The surface covered by the binder was a stretch of beta strands and neighboring loops on a bacterial nitrogen fixation protein. Aliphatic and aromatic side chains lay along the strands, while the loops mixed further hydrophobic residues with charged ones. The binder was a helical minibinder of 64 residues.

Target sequence: MAEQLIAVAVANDGTIAAHAGRALQWQVYAILGEAAPCLAWTLDLTRFGCLHEWHVRGDGDRHPLHFVDIAVAASAGEGVRRRLQQRETELITTREADPIQAITAYLEGSLPKGLPHEKVACHSH

Starting binder sequence: SMLQRIMDQIEYLIGKAEDKKKARRKVDEVFDKYLKKYGKLTPRVRIFAGFEAIQILLQLIKNQ

Backbone model:
Amino acid sequence: MAEQLIAVAVANDGTIAAHAGRALQWQVYAILGEAAPCLAWTLDLTRFGCLHEWHVRGDGDRHPLHFVDIAVAASAGEGVRRRLQQRETELITTREADPIQAITAYLEGSLPKGLPHEKVACHSH
Amino acid sequence: SMLQRIMDQIEYLIGKAEDKKKARRKVDEVFDKYLKKYGKLTPRVRIFAGFEAIQILLQLIKNQ
Repeated sequence: MAEQLIAVAVANDGTIAAHAGRALQWQVYAILGEAAPCLAWTLDLTRFGCLHEWHVRGDGDRHPLHFVDIAVAASAGEGVRRRLQQRETELITTREADPIQAITAYLEGSLPKGLPHEKVACHSH
Repeated sequence: SMLQRIMDQIEYLIGKAEDKKKARRKVDEVFDKYLKKYGKLTPRVRIFAGFEAIQILLQLIKNQ
């Protein structure tokens, strides 16, 4: 089994965040052979900028997440997905709310798909 | 490999620091801390040390 770094966007309550590009907190899990996923790093982007802000800058700097294999969120815009793929990071969306369950289901091939990306947050009336 | 990517990220961040000697010293201090705590820098220990080094470098760069 290949070793993998899987980053999961999380909301304040620890559930998977709605939008990959706007998430300010990420949990990075190390997958090391047959062992359970190991939470190796918790990244707070409040001071560094979310993926969207970083990608919009276009200055060539690496985002702190550009070295992970897989990014997980409930939804993601096409621009964020494309830019992550340019850095060899696959973006996966899911309706699953729990980070560990999402990683486990992904590795088993049973992960529920996420929702289409919408601008709901931008239109919270 | 996972460890290679972590080490590559560390070198990238050192390259962004204004004082590269200081940045490299802070990374060395992290790895030395883990060596003293665990007795050996096994691949697993290096992964955790590597993430702590990345965190320290990000904070250094943000503060400069």

All structures and binding outcomes here were computed, not measured. Each variant was built from, and compared with, the best design up to that point, called the reference. Replacements always refer to the binder.

The F51E variant was predicted to lose much of the strength of the starting interaction. Binder F51, on helix 3, had rested against target L5, V28, A40, W41 and F67. With glutamate there, the binder could not be placed reliably, probably because burying a charge among these nonpolar groups is costly.

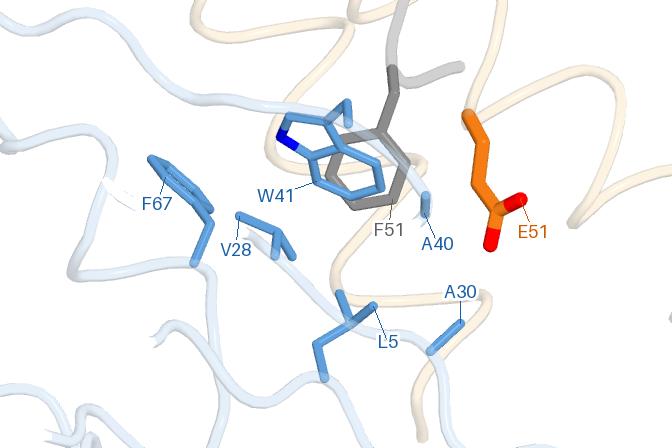
F51E, with the old side chain in gray, the new one in orange, and target residues including L5, W41 and F67 in blue. Throughout, dashed lines are the polar contacts of just the one model drawn; the description keeps to bonds found in a majority of the models.

Modeling suggested that Y12Q greatly loosened binding. On helix 1, binder Y12 had hydrogen-bonded to target D61 and the backbone of target R62, while also lying against R62. Glutamine can form hydrogen bonds too, but may have lacked the ring's reach and broad face. No dependable complex emerged.

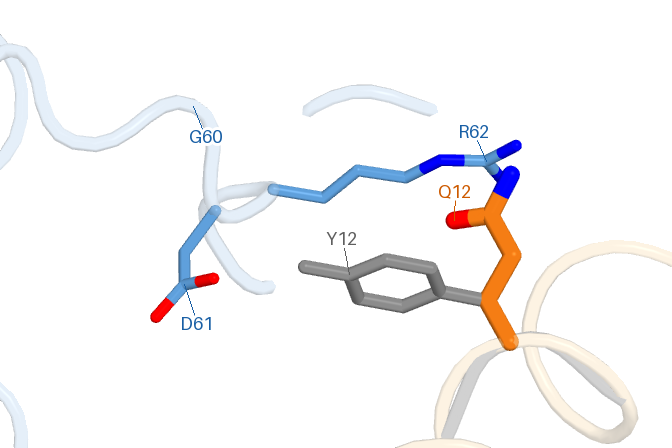
Y12Q laid onto the reference pose, near target G60, D61 and R62.

Given Q9K+K16P, predicted binding dropped steeply and the binder's position became uncertain. Binder Q9 had hydrogen-bonded to target R62 and touched target F67, and binder K16 had formed a salt bridge with target D61. The new lysine could repel the arginine, while proline would remove the bridge and might distort helix 1. Their effects could not be separated.

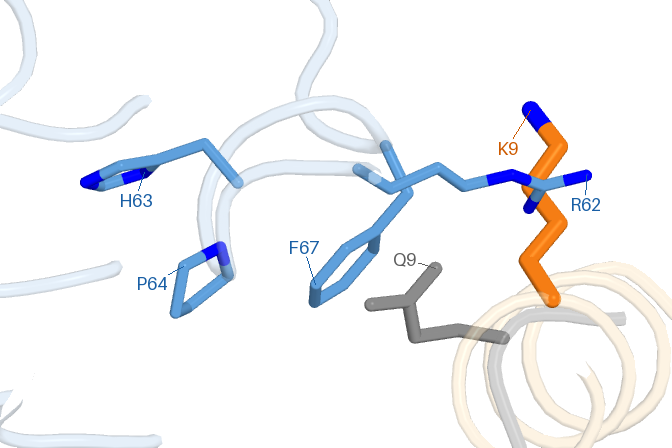
Q9K laid onto the reference pose, near target R62, P64 and F67.

Bearing R5E+K62E, the binder was expected to bind far less strongly. Binder R5, on helix 1, had made a salt bridge with target D69 and a hydrogen bond to the backbone of target F67. Binder K62, in the terminal loop, had lain against target R47 and F48 and bonded to the R47 backbone. Either charge reversal could explain the lack of a convincing complex.

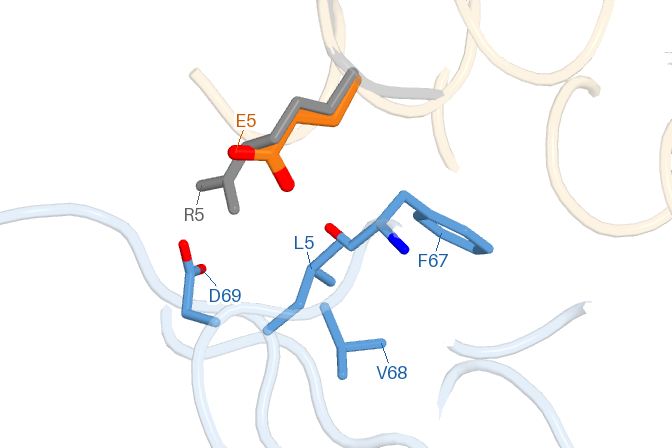
R5E laid onto the reference pose, near target F67, V68 and D69.

For M2H, the computed verdict was strongly destabilizing for binding. Binder M2, at the start of helix 1, had nestled among target E3, Q4, L5, A30 and L32. A rigid, more polar ring presumably fitted there less well than flexible methionine, though the model was too uncertain to show this.

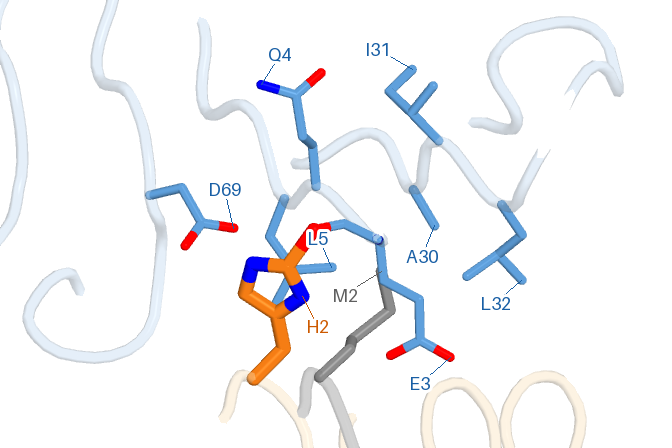
M2H among target E3, Q4, L5, A30 and L32.

The modeled interaction of K16N+F51E was far weaker than that of the reference, with no settled binding mode. Asparagine removed the charge that had paired with target D61, and glutamate again replaced a ring in the hydrophobic patch. Since F51E alone had been very damaging, this said little about binder position 16.

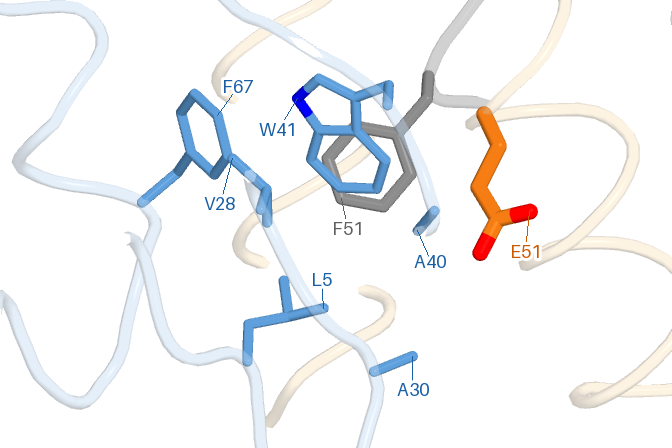
F51E near target L5, V28, A40, W41 and F67.

The prediction for M2N pointed to much looser binding and offered no reliable placement. Asparagine is short and polar, a poor substitute for methionine against target L5, A30 and L32. Together with M2H, it suggested that this site preferred a nonpolar chain.

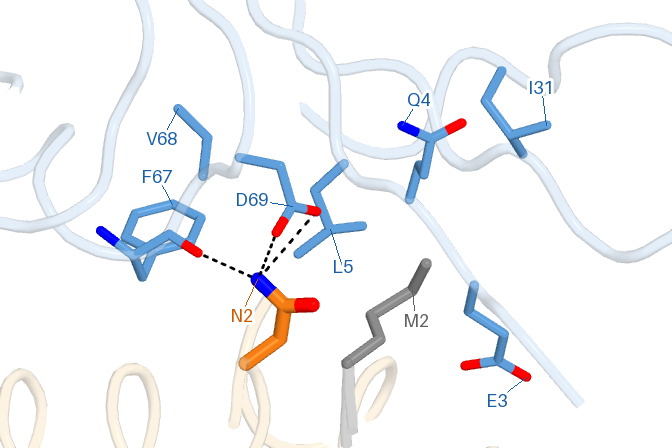
M2N near target E3, Q4, L5 and I31.

Computed binding fell sharply with R5E alone. A negative charge now stood where arginine had paired with target D69, making repulsion plausible, and the complex was poorly defined. The earlier loss therefore did not require K62E, whose own effect remained unknown.

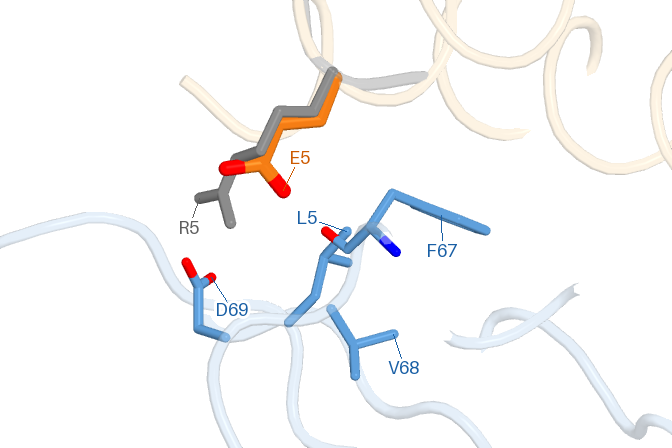
R5E laid onto the reference pose, beside target L5, F67, V68 and D69.

With Q9S+Y12Q, the binder was predicted to hold the target less strongly. Both replacements shortened helix 1 side chains that had reached the target loop carrying D61, R62 and F67. The decline was milder than for Y12Q alone, but without a trustworthy structure for either variant, the contacts could not explain why.

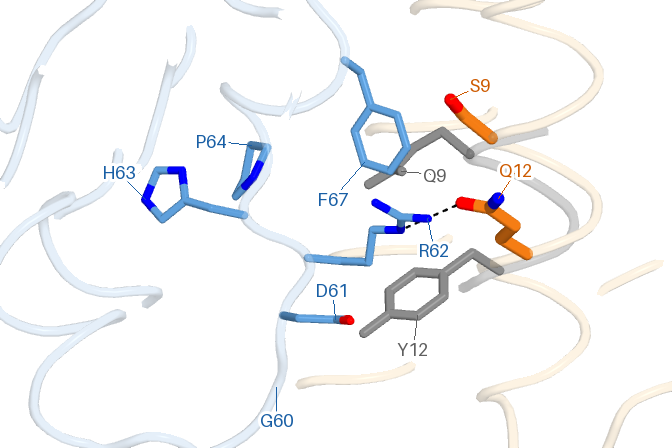
Q9S+Y12Q beside target D61, R62, P64 and F67.

R5M was judged, by prediction, to destabilize binding severely. Methionine kept much of arginine's length but could supply neither the salt bridge to target D69 nor the hydrogen bond to the target backbone. The binder found no clear position, so repulsion was probably not the whole explanation for R5E.

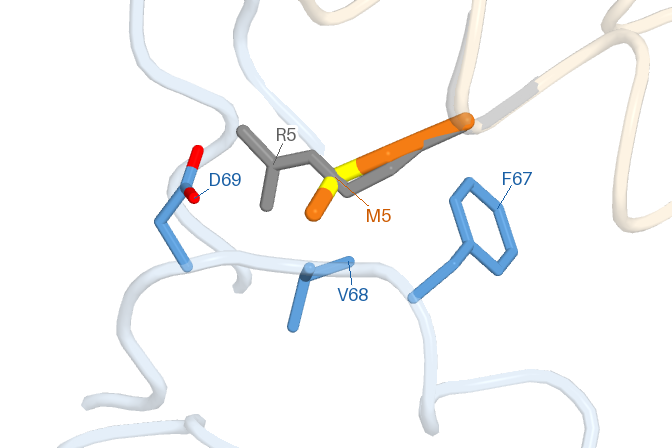
R5M laid onto the reference pose, near target F67, V68 and D69.

The R5F variant lost a great deal of predicted strength against the reference. An aromatic ring might have packed against target F67, yet no credible complex formed. Acidic, aliphatic and aromatic replacements had all fared badly, suggesting that binder position 5 depended on arginine's charge and hydrogen bond donors.

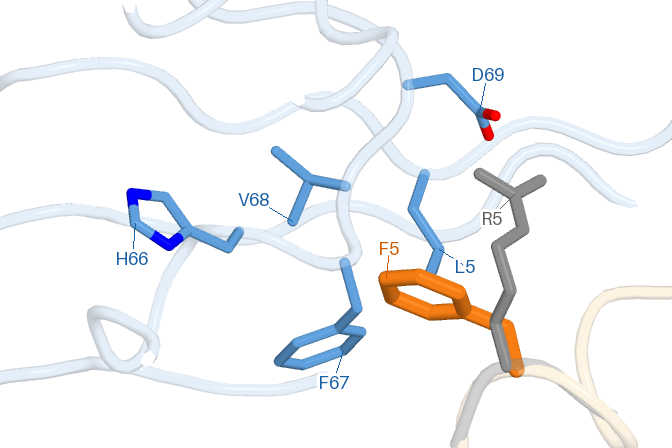
R5F laid onto the reference pose, near target L5, H66, F67 and D69.

Modeling indicated that M2N+K16R loosened binding greatly, leaving the arrangement unresolved. Arginine could in principle have preserved the salt bridge to target D61. The loss of methionine's packing around target L5 was a sufficient explanation, as M2N alone had shown, so K16R could not be judged.

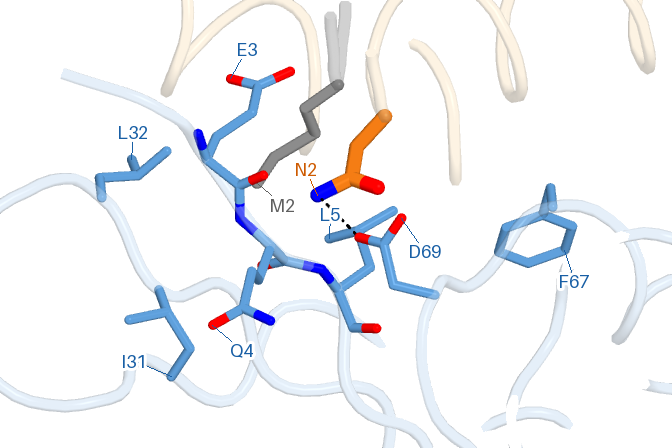
M2N near target E3, Q4, L5 and L32.

Given F48L+F51I, predicted binding rose markedly. On helix 3, binder F48 had touched target C38 and A40, whereas L48 made no lasting contact. Binder I51 kept target A40 and W41 but gave up L5, V28 and F67.

The binder also shifted on the target. Its R5 moved its backbone partner from target F67 to V68 and gained packing against V68 and D69. Binder Q9 lost its hydrogen bond to target R62, and binder I54 lost touch with target F67. Smaller hydrophobic side chains may have let the helices settle more favorably, although the contacts did not fully explain the gain and neither replacement was tested alone. This variant became the reference.

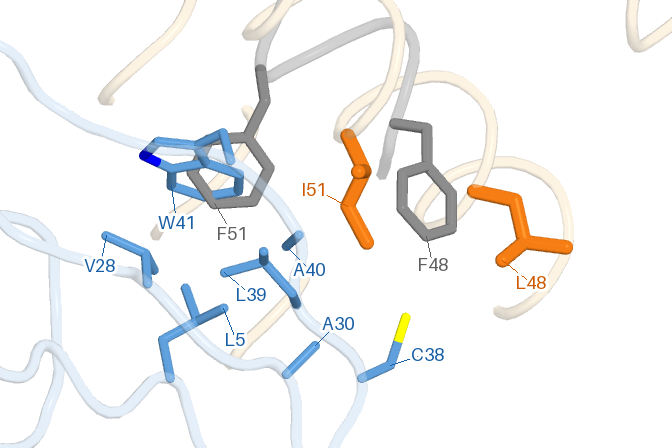
F48L+F51I near target L5, V28, C38, A40 and W41.

Carrying Q9E+R44L, the binder was expected to bind much less strongly than the new reference. There, binder Q9 had hydrogen-bonded to the backbone of target P64 and leaned on target F67, while binder R44 on helix 3 only grazed target L32. Glutamate cannot donate a hydrogen bond as glutamine does, making Q9E a plausible cause, but the variant had no reliable placement and R44L could also have contributed.

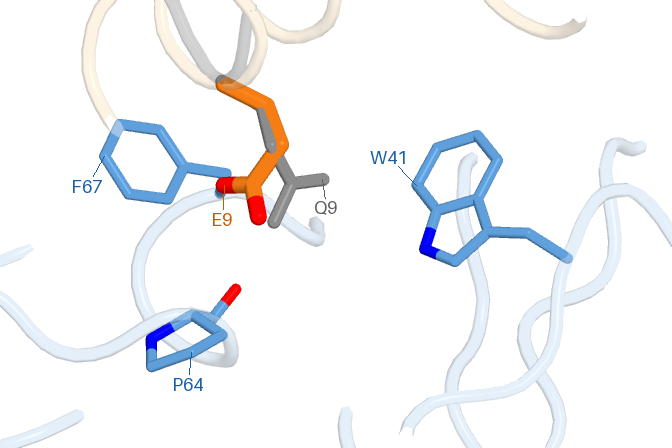
Q9E laid onto the reference pose, near target W41, P64 and F67.

For Y12W, the computed verdict was roughly neutral. In the reference, binder Y12 lay against target F48, R62, H63, P64 and F67 and bonded to the R62 backbone. Tryptophan kept that packing except at H63, and hydrogen-bonded to target D61 instead. Binder Q9 lost its bond to target P64, and binder K16 its contact with target F48. Gains and losses apparently balanced, and tyrosine was retained.

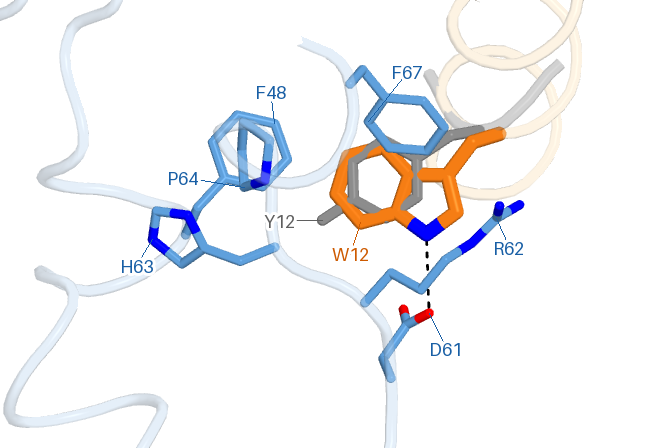
Y12W among target F48, D61, R62, P64 and F67.

The predicted interaction of the I54F variant weakened greatly. Binder I54, on helix 3, had sat against target W41. Phenylalanine is also hydrophobic, but its larger ring may have crowded this junction. The resulting model was too uncertain to confirm a clash.

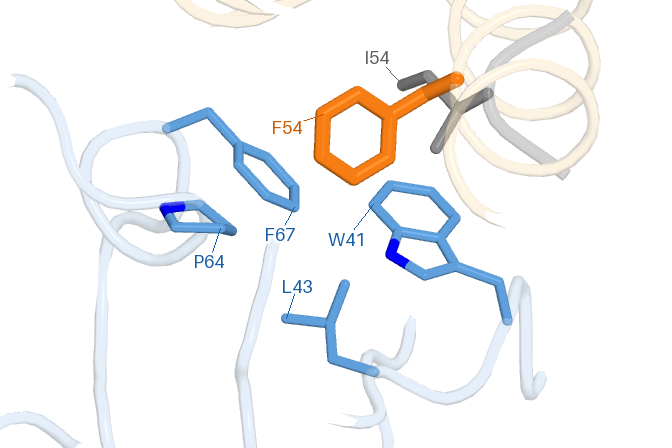
I54F near target W41, L43, P64 and F67.

The modeled complex suggested that Q55Y made binding much looser. Binder Q55, also on helix 3, had hydrogen-bonded to the backbone of target A40 and touched target W41. Tyrosine made no persistent contact, and binder M2 lost its contact with target A30. The ring probably could not put a donor where glutamine's amide had been.

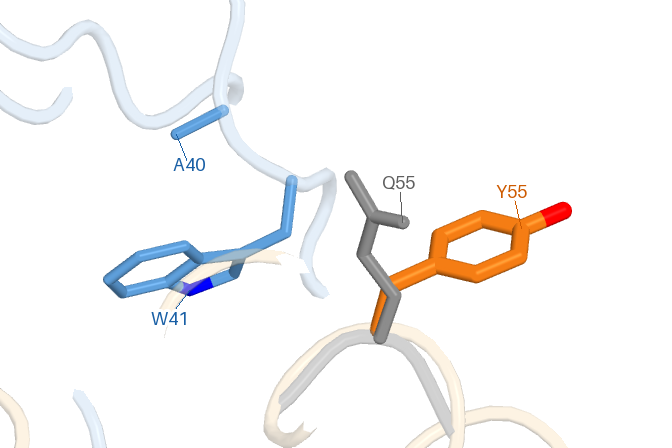
Q55Y beside target A40 and W41.

With Y12W+K22E, predicted binding stayed about level. Tryptophan made the same exchange of contacts as it had alone. Binder position 22, on helix 2, did not steadily engage the target as either lysine or glutamate, which likely explained why reversing its charge mattered little. Neither replacement was carried forward.

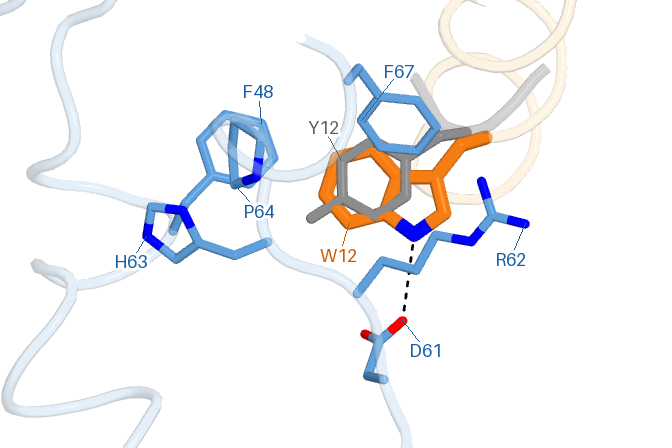
Y12W beside target F48, D61, R62, H63, P64 and F67.

Bearing Q64M, the binder was predicted to bind more strongly. Its terminal residue, Q64, had used its backbone to hydrogen-bond to target R47. M64 instead made a backbone-to-backbone bond with target D44 and settled against target F48 and P64. Binder R5 gained a bond to the backbone of target R87 and lost packing against target D69, though the salt bridge remained. Binder Y12 and L13 both lost contact with target F48. Methionine plausibly anchored the tail by covering nonpolar surface, and the replacement was kept.

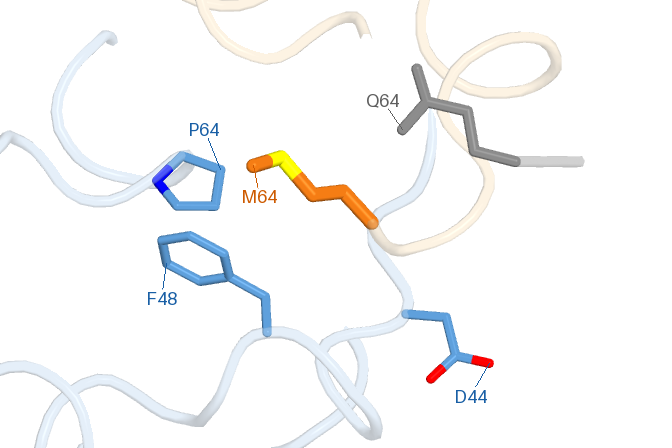
Q64M near target D44, F48 and P64, with the previous binder laid onto the new pose.

The best design overall was F48L+F51I+Q64M, which had a confidently modeled interface and was predicted to bind far better than the starting binder.

Final binder sequence: SMLQRIMDQIEYLIGKAEDKKKARRKVDEVFDKYLKKYGKLTPRVRILAGIEAIQILLQLIKNM

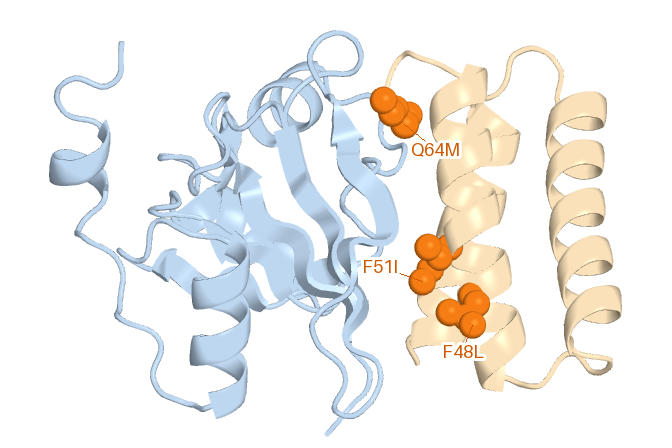
The whole final complex, with the target in pale blue, the binder in pale orange and the side chains changed by F48L+F51I+Q64M as orange spheres.

On binder helix 1, the predictions favored methionine at position 2 against target L5, A30 and L32, and arginine at position 5 to engage target D69 and nearby backbone groups. Position 12 suited a large aromatic hydrogen bond donor, tyrosine or tryptophan, over the target loop from D61 to F67. Binder Q9 and K16 also held that loop, although neither was changed in isolation.

On binder helix 3, they favored modest hydrophobic side chains: leucine at 48 together with isoleucine at 51, and isoleucine at 54, with both isoleucines against target W41. Glutamine at 55 supplied a bond to the target backbone, and methionine at 64 covered target F48 and P64. The predictions argued against polar residues at binder position 2, losing the arginine at 5 or the ring at 12, a negative charge at 51, and bulky aromatics at 54 or 55.